Target, chloroplastic translation initiation factor IF-1: MKKQNLIDMEGIVTESPPNAMFRVCLDNGCQVPTHISGKIRRNYVRILPGDRVKVELSPYDLTKGRITYRFRNKRTSGTQQ

Starting design, a 72-residue minibinder: GEEKKRRLEEGVRELRKALTANISVQLVVLNKLKAMGDSARDLYERTVAAFKDFNKGVVDVINAMEDEIEAQ

Folding the sequences together gives this model.
């Protein structure tokens, strides 16, 4: 059995500073600093302000989260930039 | 048997929902303390530690239930 003690929440990216530490406003209004998951990095998924994301939180450290998924349907006809 | 496993799985699901809801409230508390700046720094750090201890307790219960499910 895999003991996964992680909590998933959703939110909107509010800042994407150059150091790859994103700020996400969760659906409950809380702002949490986040970093991207290795999966996001390996798949070259760009995270931009306004993107809706899934954030993984550890019950053992609520001071930061990890972006694990970017929802695609939010920007249906956008191109790069 | 199968009914005990189903009851345990339902219990785990309910506990995870409760943990998620509780962590949402904990985040609100931490955000408010952080917004108070340096004057609340000690209280913020102590509150983070208290939430960690509480959450560990809930996670320990969840893990015990999952171990029992695996033994079914």
């Amino acid at each position: 059995m895999k003991k996964q003690n992680l909590i998933d929440m959703e939110g909107i990216v509010t800042e994407s500073p150059p150091n790859a530490m994103f700020r996400v406003c969760l659906d409950n209004g809380c702002q949490v600093p986040t970093h991207i998951s290795g999966k996001i990095r390996r798949n070259y998924v760009r995270i931009l302000p306004g993107d809706r994301v899934k954030v993984e939180l550890s019950p053992y450290d609520l001071t930061k989260g990890r972006i694990t998924y970017r929802f695609r349907n939010k920007r249906t006809s956008g191109t790069q930039q | 048997g199968e009914e005990k496993k189903r009851r345990l799985e339902e219990g785990v699901r309910e506990l995870r929902k409760a943990l998620t809801a509780n962590i949402s409230v904990q985040l609100v508390v931490l955000n408010k303390l952080k917004a108070m700046g340096d004057s609340a720094r000690d209280l913020y750090e102590r509150t983070v530690a208290a939430f960690k201890d509480f959450n560990k307790g809930v996670v320990d219960v969840i893990n015990a239930m999952e171990d029992e499910i695996e033994a079914q």

The site combined target strand residues I7, M9, C30 and Q31 with loops near the N-terminus, at N28 and from P59 to T63. Binder helix 1 covered the strands and target L62, while helix 2 lay along the loops. Every structure and binding outcome described here was computed rather than measured.

## Trial 1: position 26

The predicted outcome of Q to K at position 26 was a large loss of binding relative to the parent (the best design so far, here the starting one). Q26, on helix 1, had rested against target L62, and the variant could not be placed reliably. A positive charge may be poorly tolerated beside that leucine.

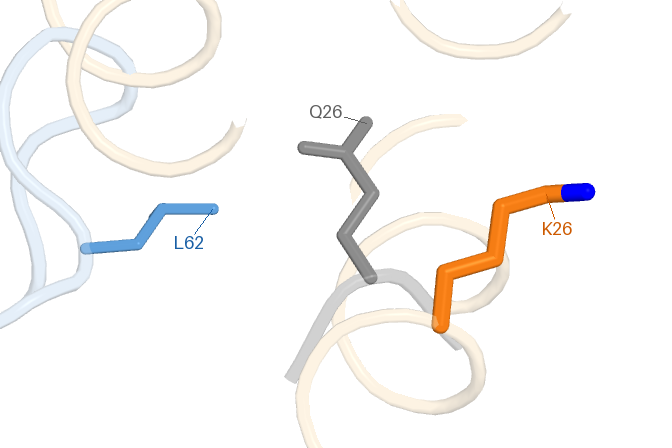
Q to K at position 26, laid onto the parent's pose, with the old side chain gray, the new one orange and target L62 blue. Only one of the repeated predictions is pictured each time, with dashes for its possible hydrogen bonds; some don't hold up in repeat predictions, and the text doesn't count them.

## Trial 2: position 44

Modelled affinity after Y to F at position 44 stood below the parent's. Y44, on helix 2, had only grazed target T63, yet removing its hydroxyl left the binding mode uncertain. So faint a contact does not explain the loss.

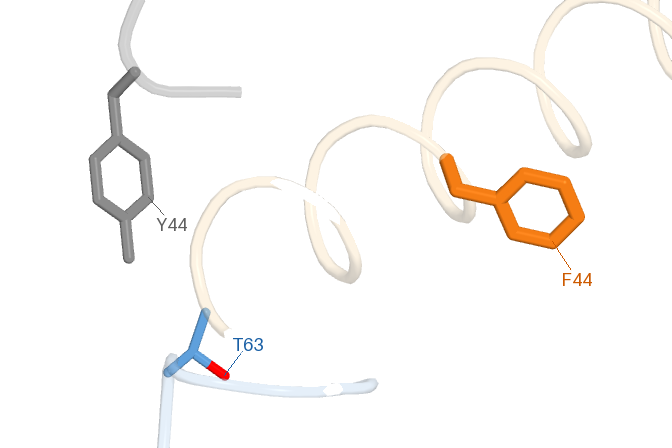
Y to F at position 44, laid onto the parent's pose, with target T63.

## Trial 3: position 55

With N to E at position 55, the predicted interaction was severely undermined. N55, on helix 2, had touched target P59 and hydrogen-bonded to its backbone; the variant had no dependable pose. Proline's backbone offers only an acceptor, so the likely problem was replacing an amide donor with a carboxylate.

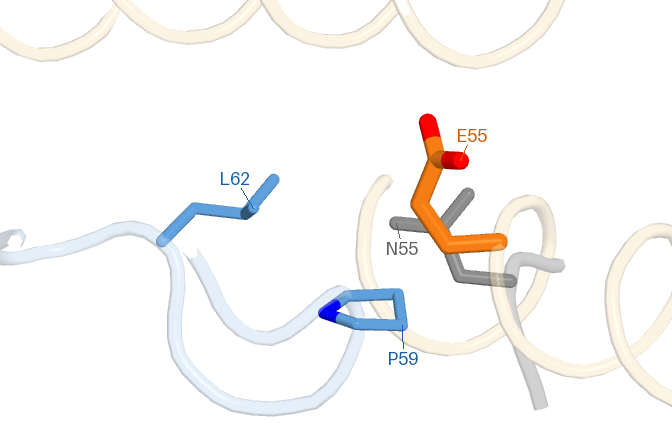
N to E at position 55, with target P59 and L62.

## Trial 4: position 30

L to E at position 30 was likely a setback for modelled binding. Binder L30 had leaned on target L62, and no convincing complex emerged with glutamate. Exchanging a hydrophobic partner for a charge probably made L62 costlier to cover.

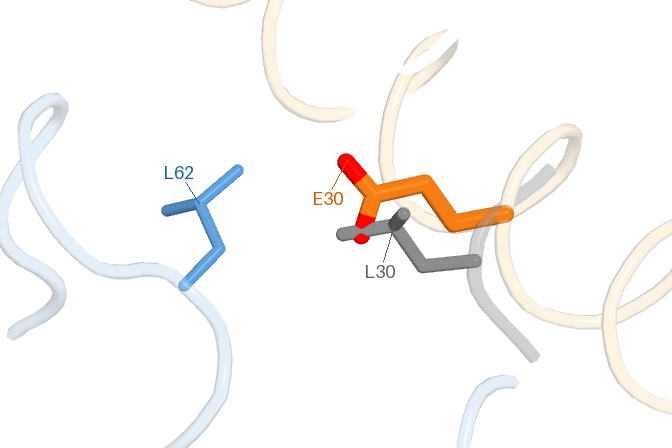
L to E at position 30, with target L62.

## Trial 5: position 70

The computed outcome of E to M at position 70 was a large loss of binding. E70, near the end of helix 2, had no lasting contact with the target, and the variant's placement was uncertain. The contacts offer no explanation.

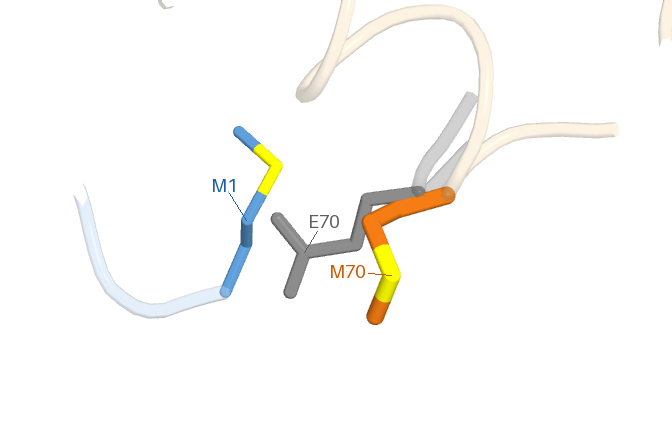
E to M at position 70, laid onto the parent's pose, with target M1.

## Trial 6: position 28

Predicted affinity after V to N at position 28 stood far below the parent's. Binder V28 had sat against target C30, whereas the variant found no clear pose. A polar amide presumably suited that nonpolar contact poorly.

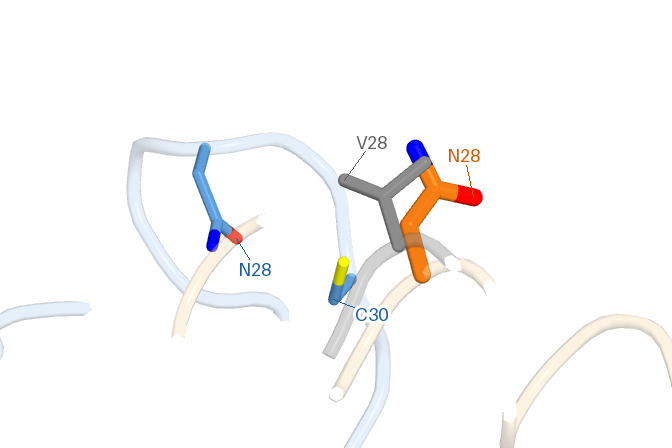
V to N at binder position 28, with target N28 and C30.

## Trial 7: positions 19, 30 and 52

With L to W at position 19, L to V at position 30 and K to R at position 52, the modelled interaction was reinforced. Binder L19 had touched target I7, and the broader W19 spanned target N5, I7 and P59. V30 lost steady contact with target L62, while R52 lay against target Y60 as the lysine had.

Nearby, binder L27 gained target L57 and L62, binder T20 lost target I7, and binder I23 lost target M9 and P59. The indole's extra coverage is a plausible benefit, but no substitution was isolated. All three were carried forward.

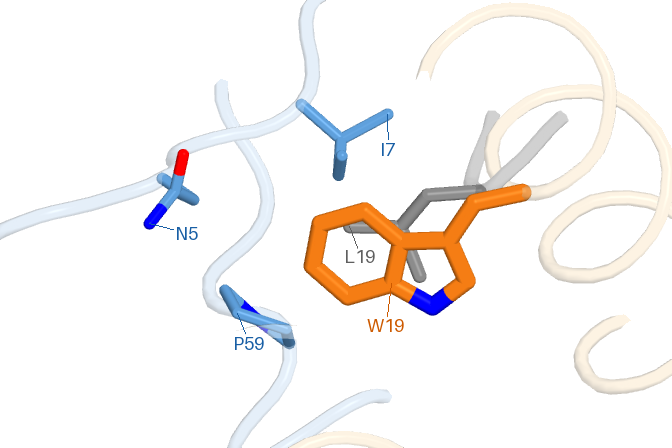
L to W at position 19, with target N5, I7 and P59.

## Trial 8: position 66

E to I at position 66 was likely an improvement in predicted binding. E66, on helix 2, had merely brushed target K2, whereas I66 settled against target M1 and K3. Binder E9 and V12 also reached M1, and binder R16 traded a hydrogen bond with target N5 for one with the K2 backbone. Binder V59 loosened from N5.

Isoleucine seems to have given the target's N-terminus a nonpolar resting place. This variant became the parent.

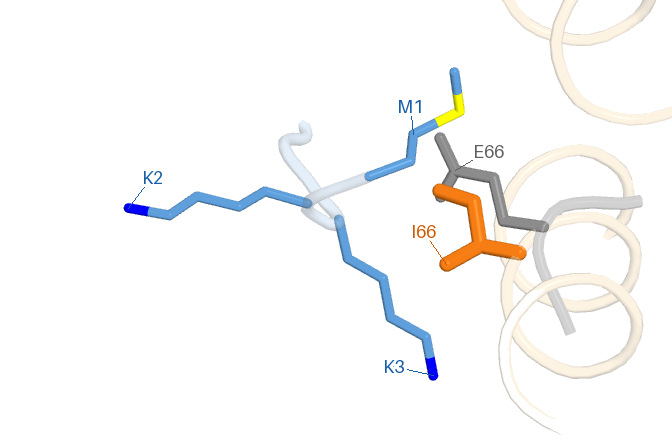
E to I at position 66, with target M1, K2 and K3.

## Trial 9: positions 44, 55 and 59

The expected outcome of Y to A at position 44, N to E at position 55 and V to L at position 59 was a large loss of binding. Binder Y44 had skimmed target T63, and V59 had skimmed target N5, P59 and Y60. The variant had no reliable pose. Losing binder N55's hydrogen bond to the target P59 backbone may have sufficed, given trial 3, so the other substitutions could not be judged.

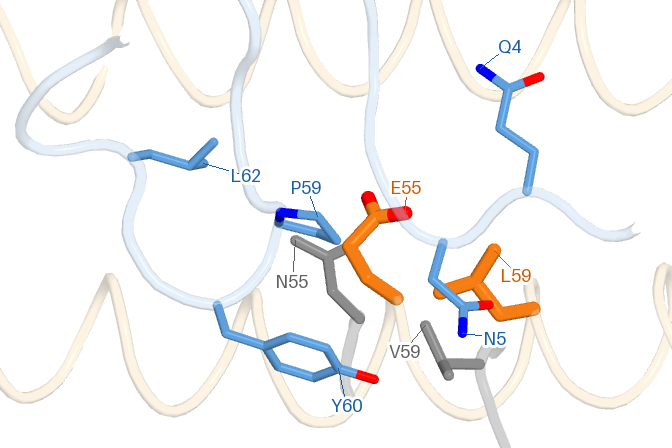
V to L at position 59 and N to E at position 55, with target Q4, N5, P59, Y60 and L62.

## Trial 10: position 66

Computed affinity after I to M at position 66 stood below the parent's. M66 kept target M1 but lost K3. Binder E9 and V12 also released M1, and binder R16 lost its bond to the target K2 backbone. Flexible methionine may support this terminus less well than branched isoleucine.

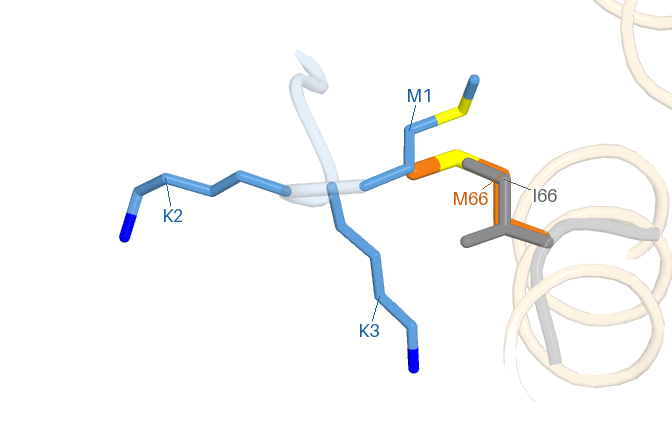
I to M at position 66, with target M1, K2 and K3.

## Trial 11: position 66

Due to I to F at position 66, the predicted interaction was undermined. F66 still met target M1 and K3, but binder E9 lost M1. Hydrophobicity alone was apparently not enough, and the bulkier ring may have shifted the terminus.

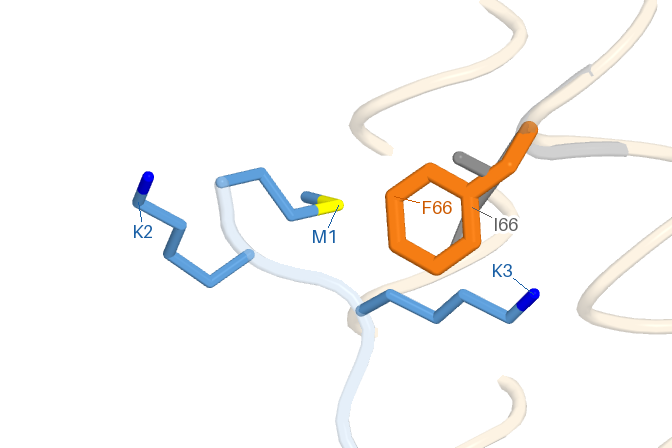
I to F at position 66, with target M1, K2 and K3.

## Trial 12: positions 16, 27 and 44

Combining R to F at position 16, L to I at position 27 and Y to R at position 44 was predicted to be a major setback. Binder R16 had bonded to the target K2 backbone and touched Q4, binder L27 had nestled among target M9, L57 and L62, and Y44 had grazed target T63. No trustworthy pose remained.

Phenylalanine cannot supply that hydrogen bond, and isoleucine's earlier branching might fit the hydrophobic patch poorly, but the effects could not be separated.

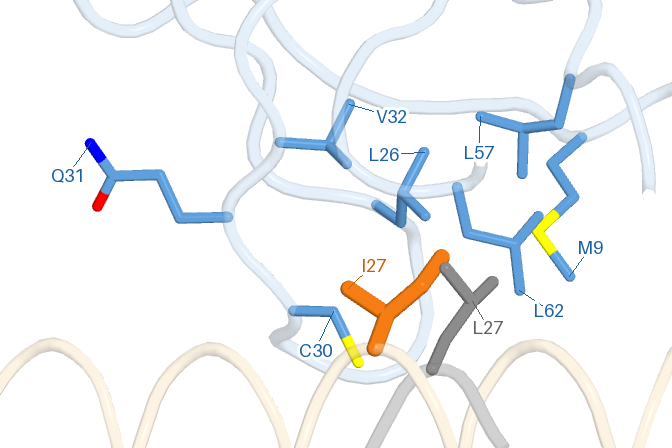
L to I at position 27, with surrounding target residues including M9, C30, L57 and L62.

## Trial 13: position 12

The modelled outcome of V to S at position 12 was a loss of binding. Like valine, S12 touched target M1 from helix 1, but binder E9 lost M1 and binder R16 lost its bond to target K2. A small polar side chain probably supported the methionine less well.

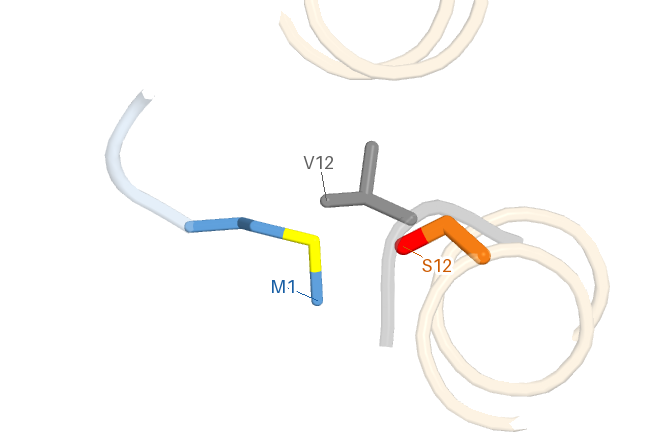
V to S at position 12, with target M1.

## Trial 14: position 30

Predicted affinity after V to L at position 30 stood above the parent's. V30 had no steady partner, while the restored leucine just reached target L62. Binder L27 meanwhile exchanged target L62 for C30. The longer side chain may have helped, though the new contact was light. This reversion was carried forward, and it suggests that trial 7 gained despite its valine.

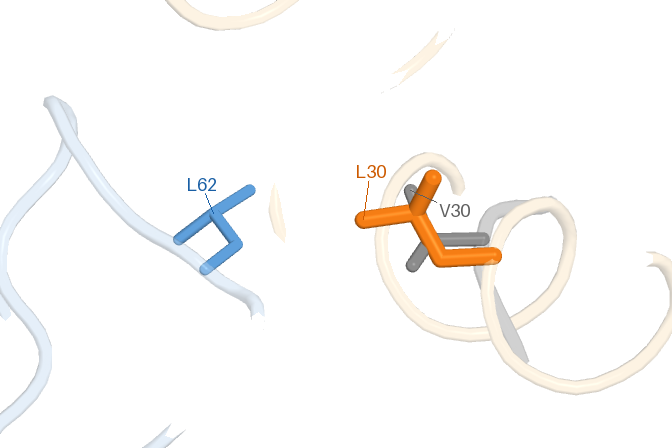
V to L at position 30, with target L62.

## Trial 15: position 9

With E to D at position 9, the computed interaction was essentially undisturbed. Both acidic side chains touched target M1 from helix 1, suggesting that their length mattered little. The parent kept E9.

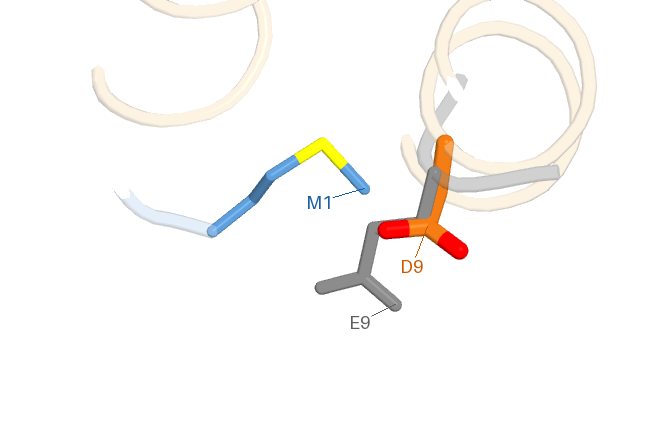
E to D at position 9, with target M1.

## Trial 16: position 23

I to Y at position 23 was likely a severe setback for modelled binding. I23, on helix 1, had fitted against target I7, M9 and L62. Y23 kept these, added target L57 and S58, and hydrogen-bonded to the S58 backbone. Binder L30 and F51 gained packing with target L62, as did binder V59 with target P59.

The added contacts do not explain the loss. Crowding or the cost of burying a hydroxyl may have outweighed them.

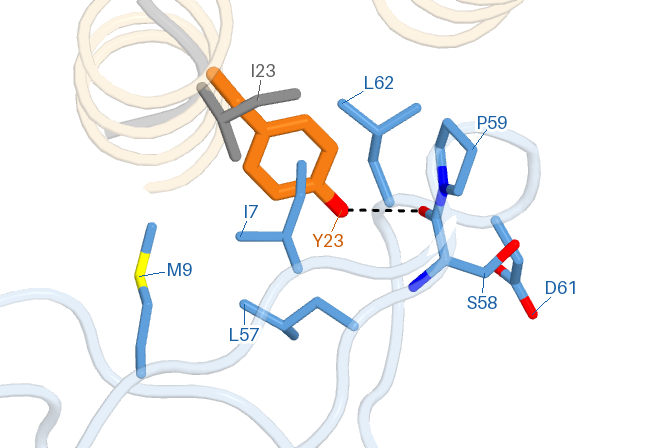
I to Y at position 23, with target residues including I7, M9, L57, S58 and L62.

## Trial 17: position 30

The predicted outcome of L to I at position 30 was no real change in binding. I30 met target L62 more fully than leucine had, but either hydrophobic side chain of this size seemed adequate. The parent kept L30.

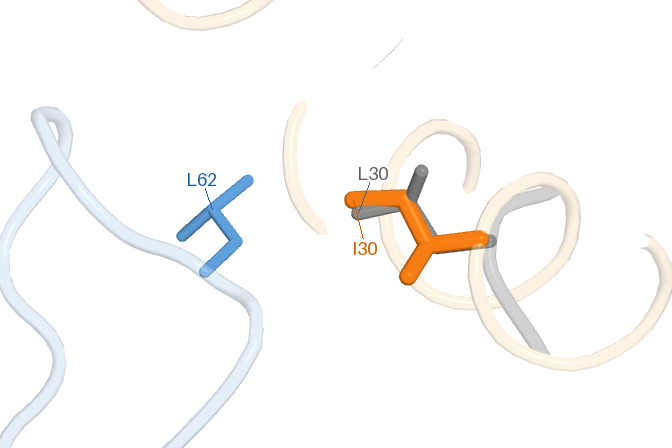
L to I at position 30, with target L62.

## Final design and what the predictions favor

Best design overall: GEEKKRRLEEGVRELRKAWTANISVQLVVLNKLKAMGDSARDLYERTVAAFRDFNKGVVDVINAMIDEIEAQ

This design, from trial 14, carried L to W at position 19, K to R at position 52 and E to I at position 66. It had a confidently modelled interface and was predicted to bind far better than the start.

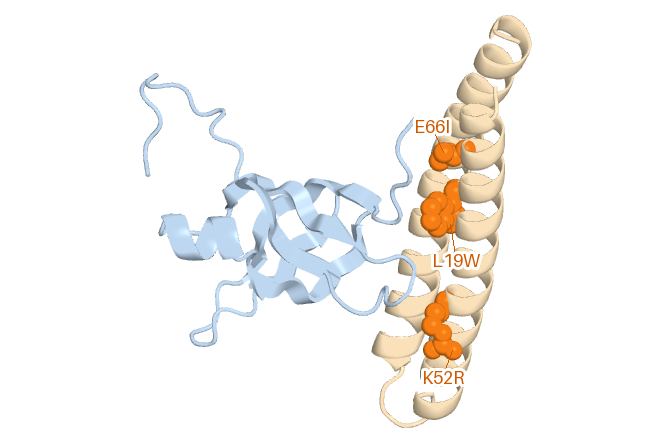
The final complex, with the target pale blue, the binder pale orange and side chains that differ from the start as orange spheres.

The predictions favored a hydrophobic face on helix 1 over target I7, M9, C30, L57 and L62. That meant aliphatic I23, L27 and V28, with leucine or isoleucine at binder position 30. W19 against target I7 and P59, and R52 against target Y60, were supported only jointly. At the target's N-terminus, the preferred binder residues were branched, nonpolar I66 and V12, with either acid at position 9.

Polar contacts surrounded this packing. Binder R16, S24, N31 and N55 hydrogen-bonded to target K2, N28, Q31 and P59, respectively, and binder D67 formed a salt bridge with target K3. Of these, only N55 was substituted alone, and it appeared to need its donor amide.

The predictions disfavored lysine at binder position 26, glutamate at 30 or 55, small polar residues at 12 or 28, tyrosine at 23, valine at 30, and methionine or phenylalanine in place of I66. They also favored keeping Y44 and E70, for reasons the contacts did not reveal.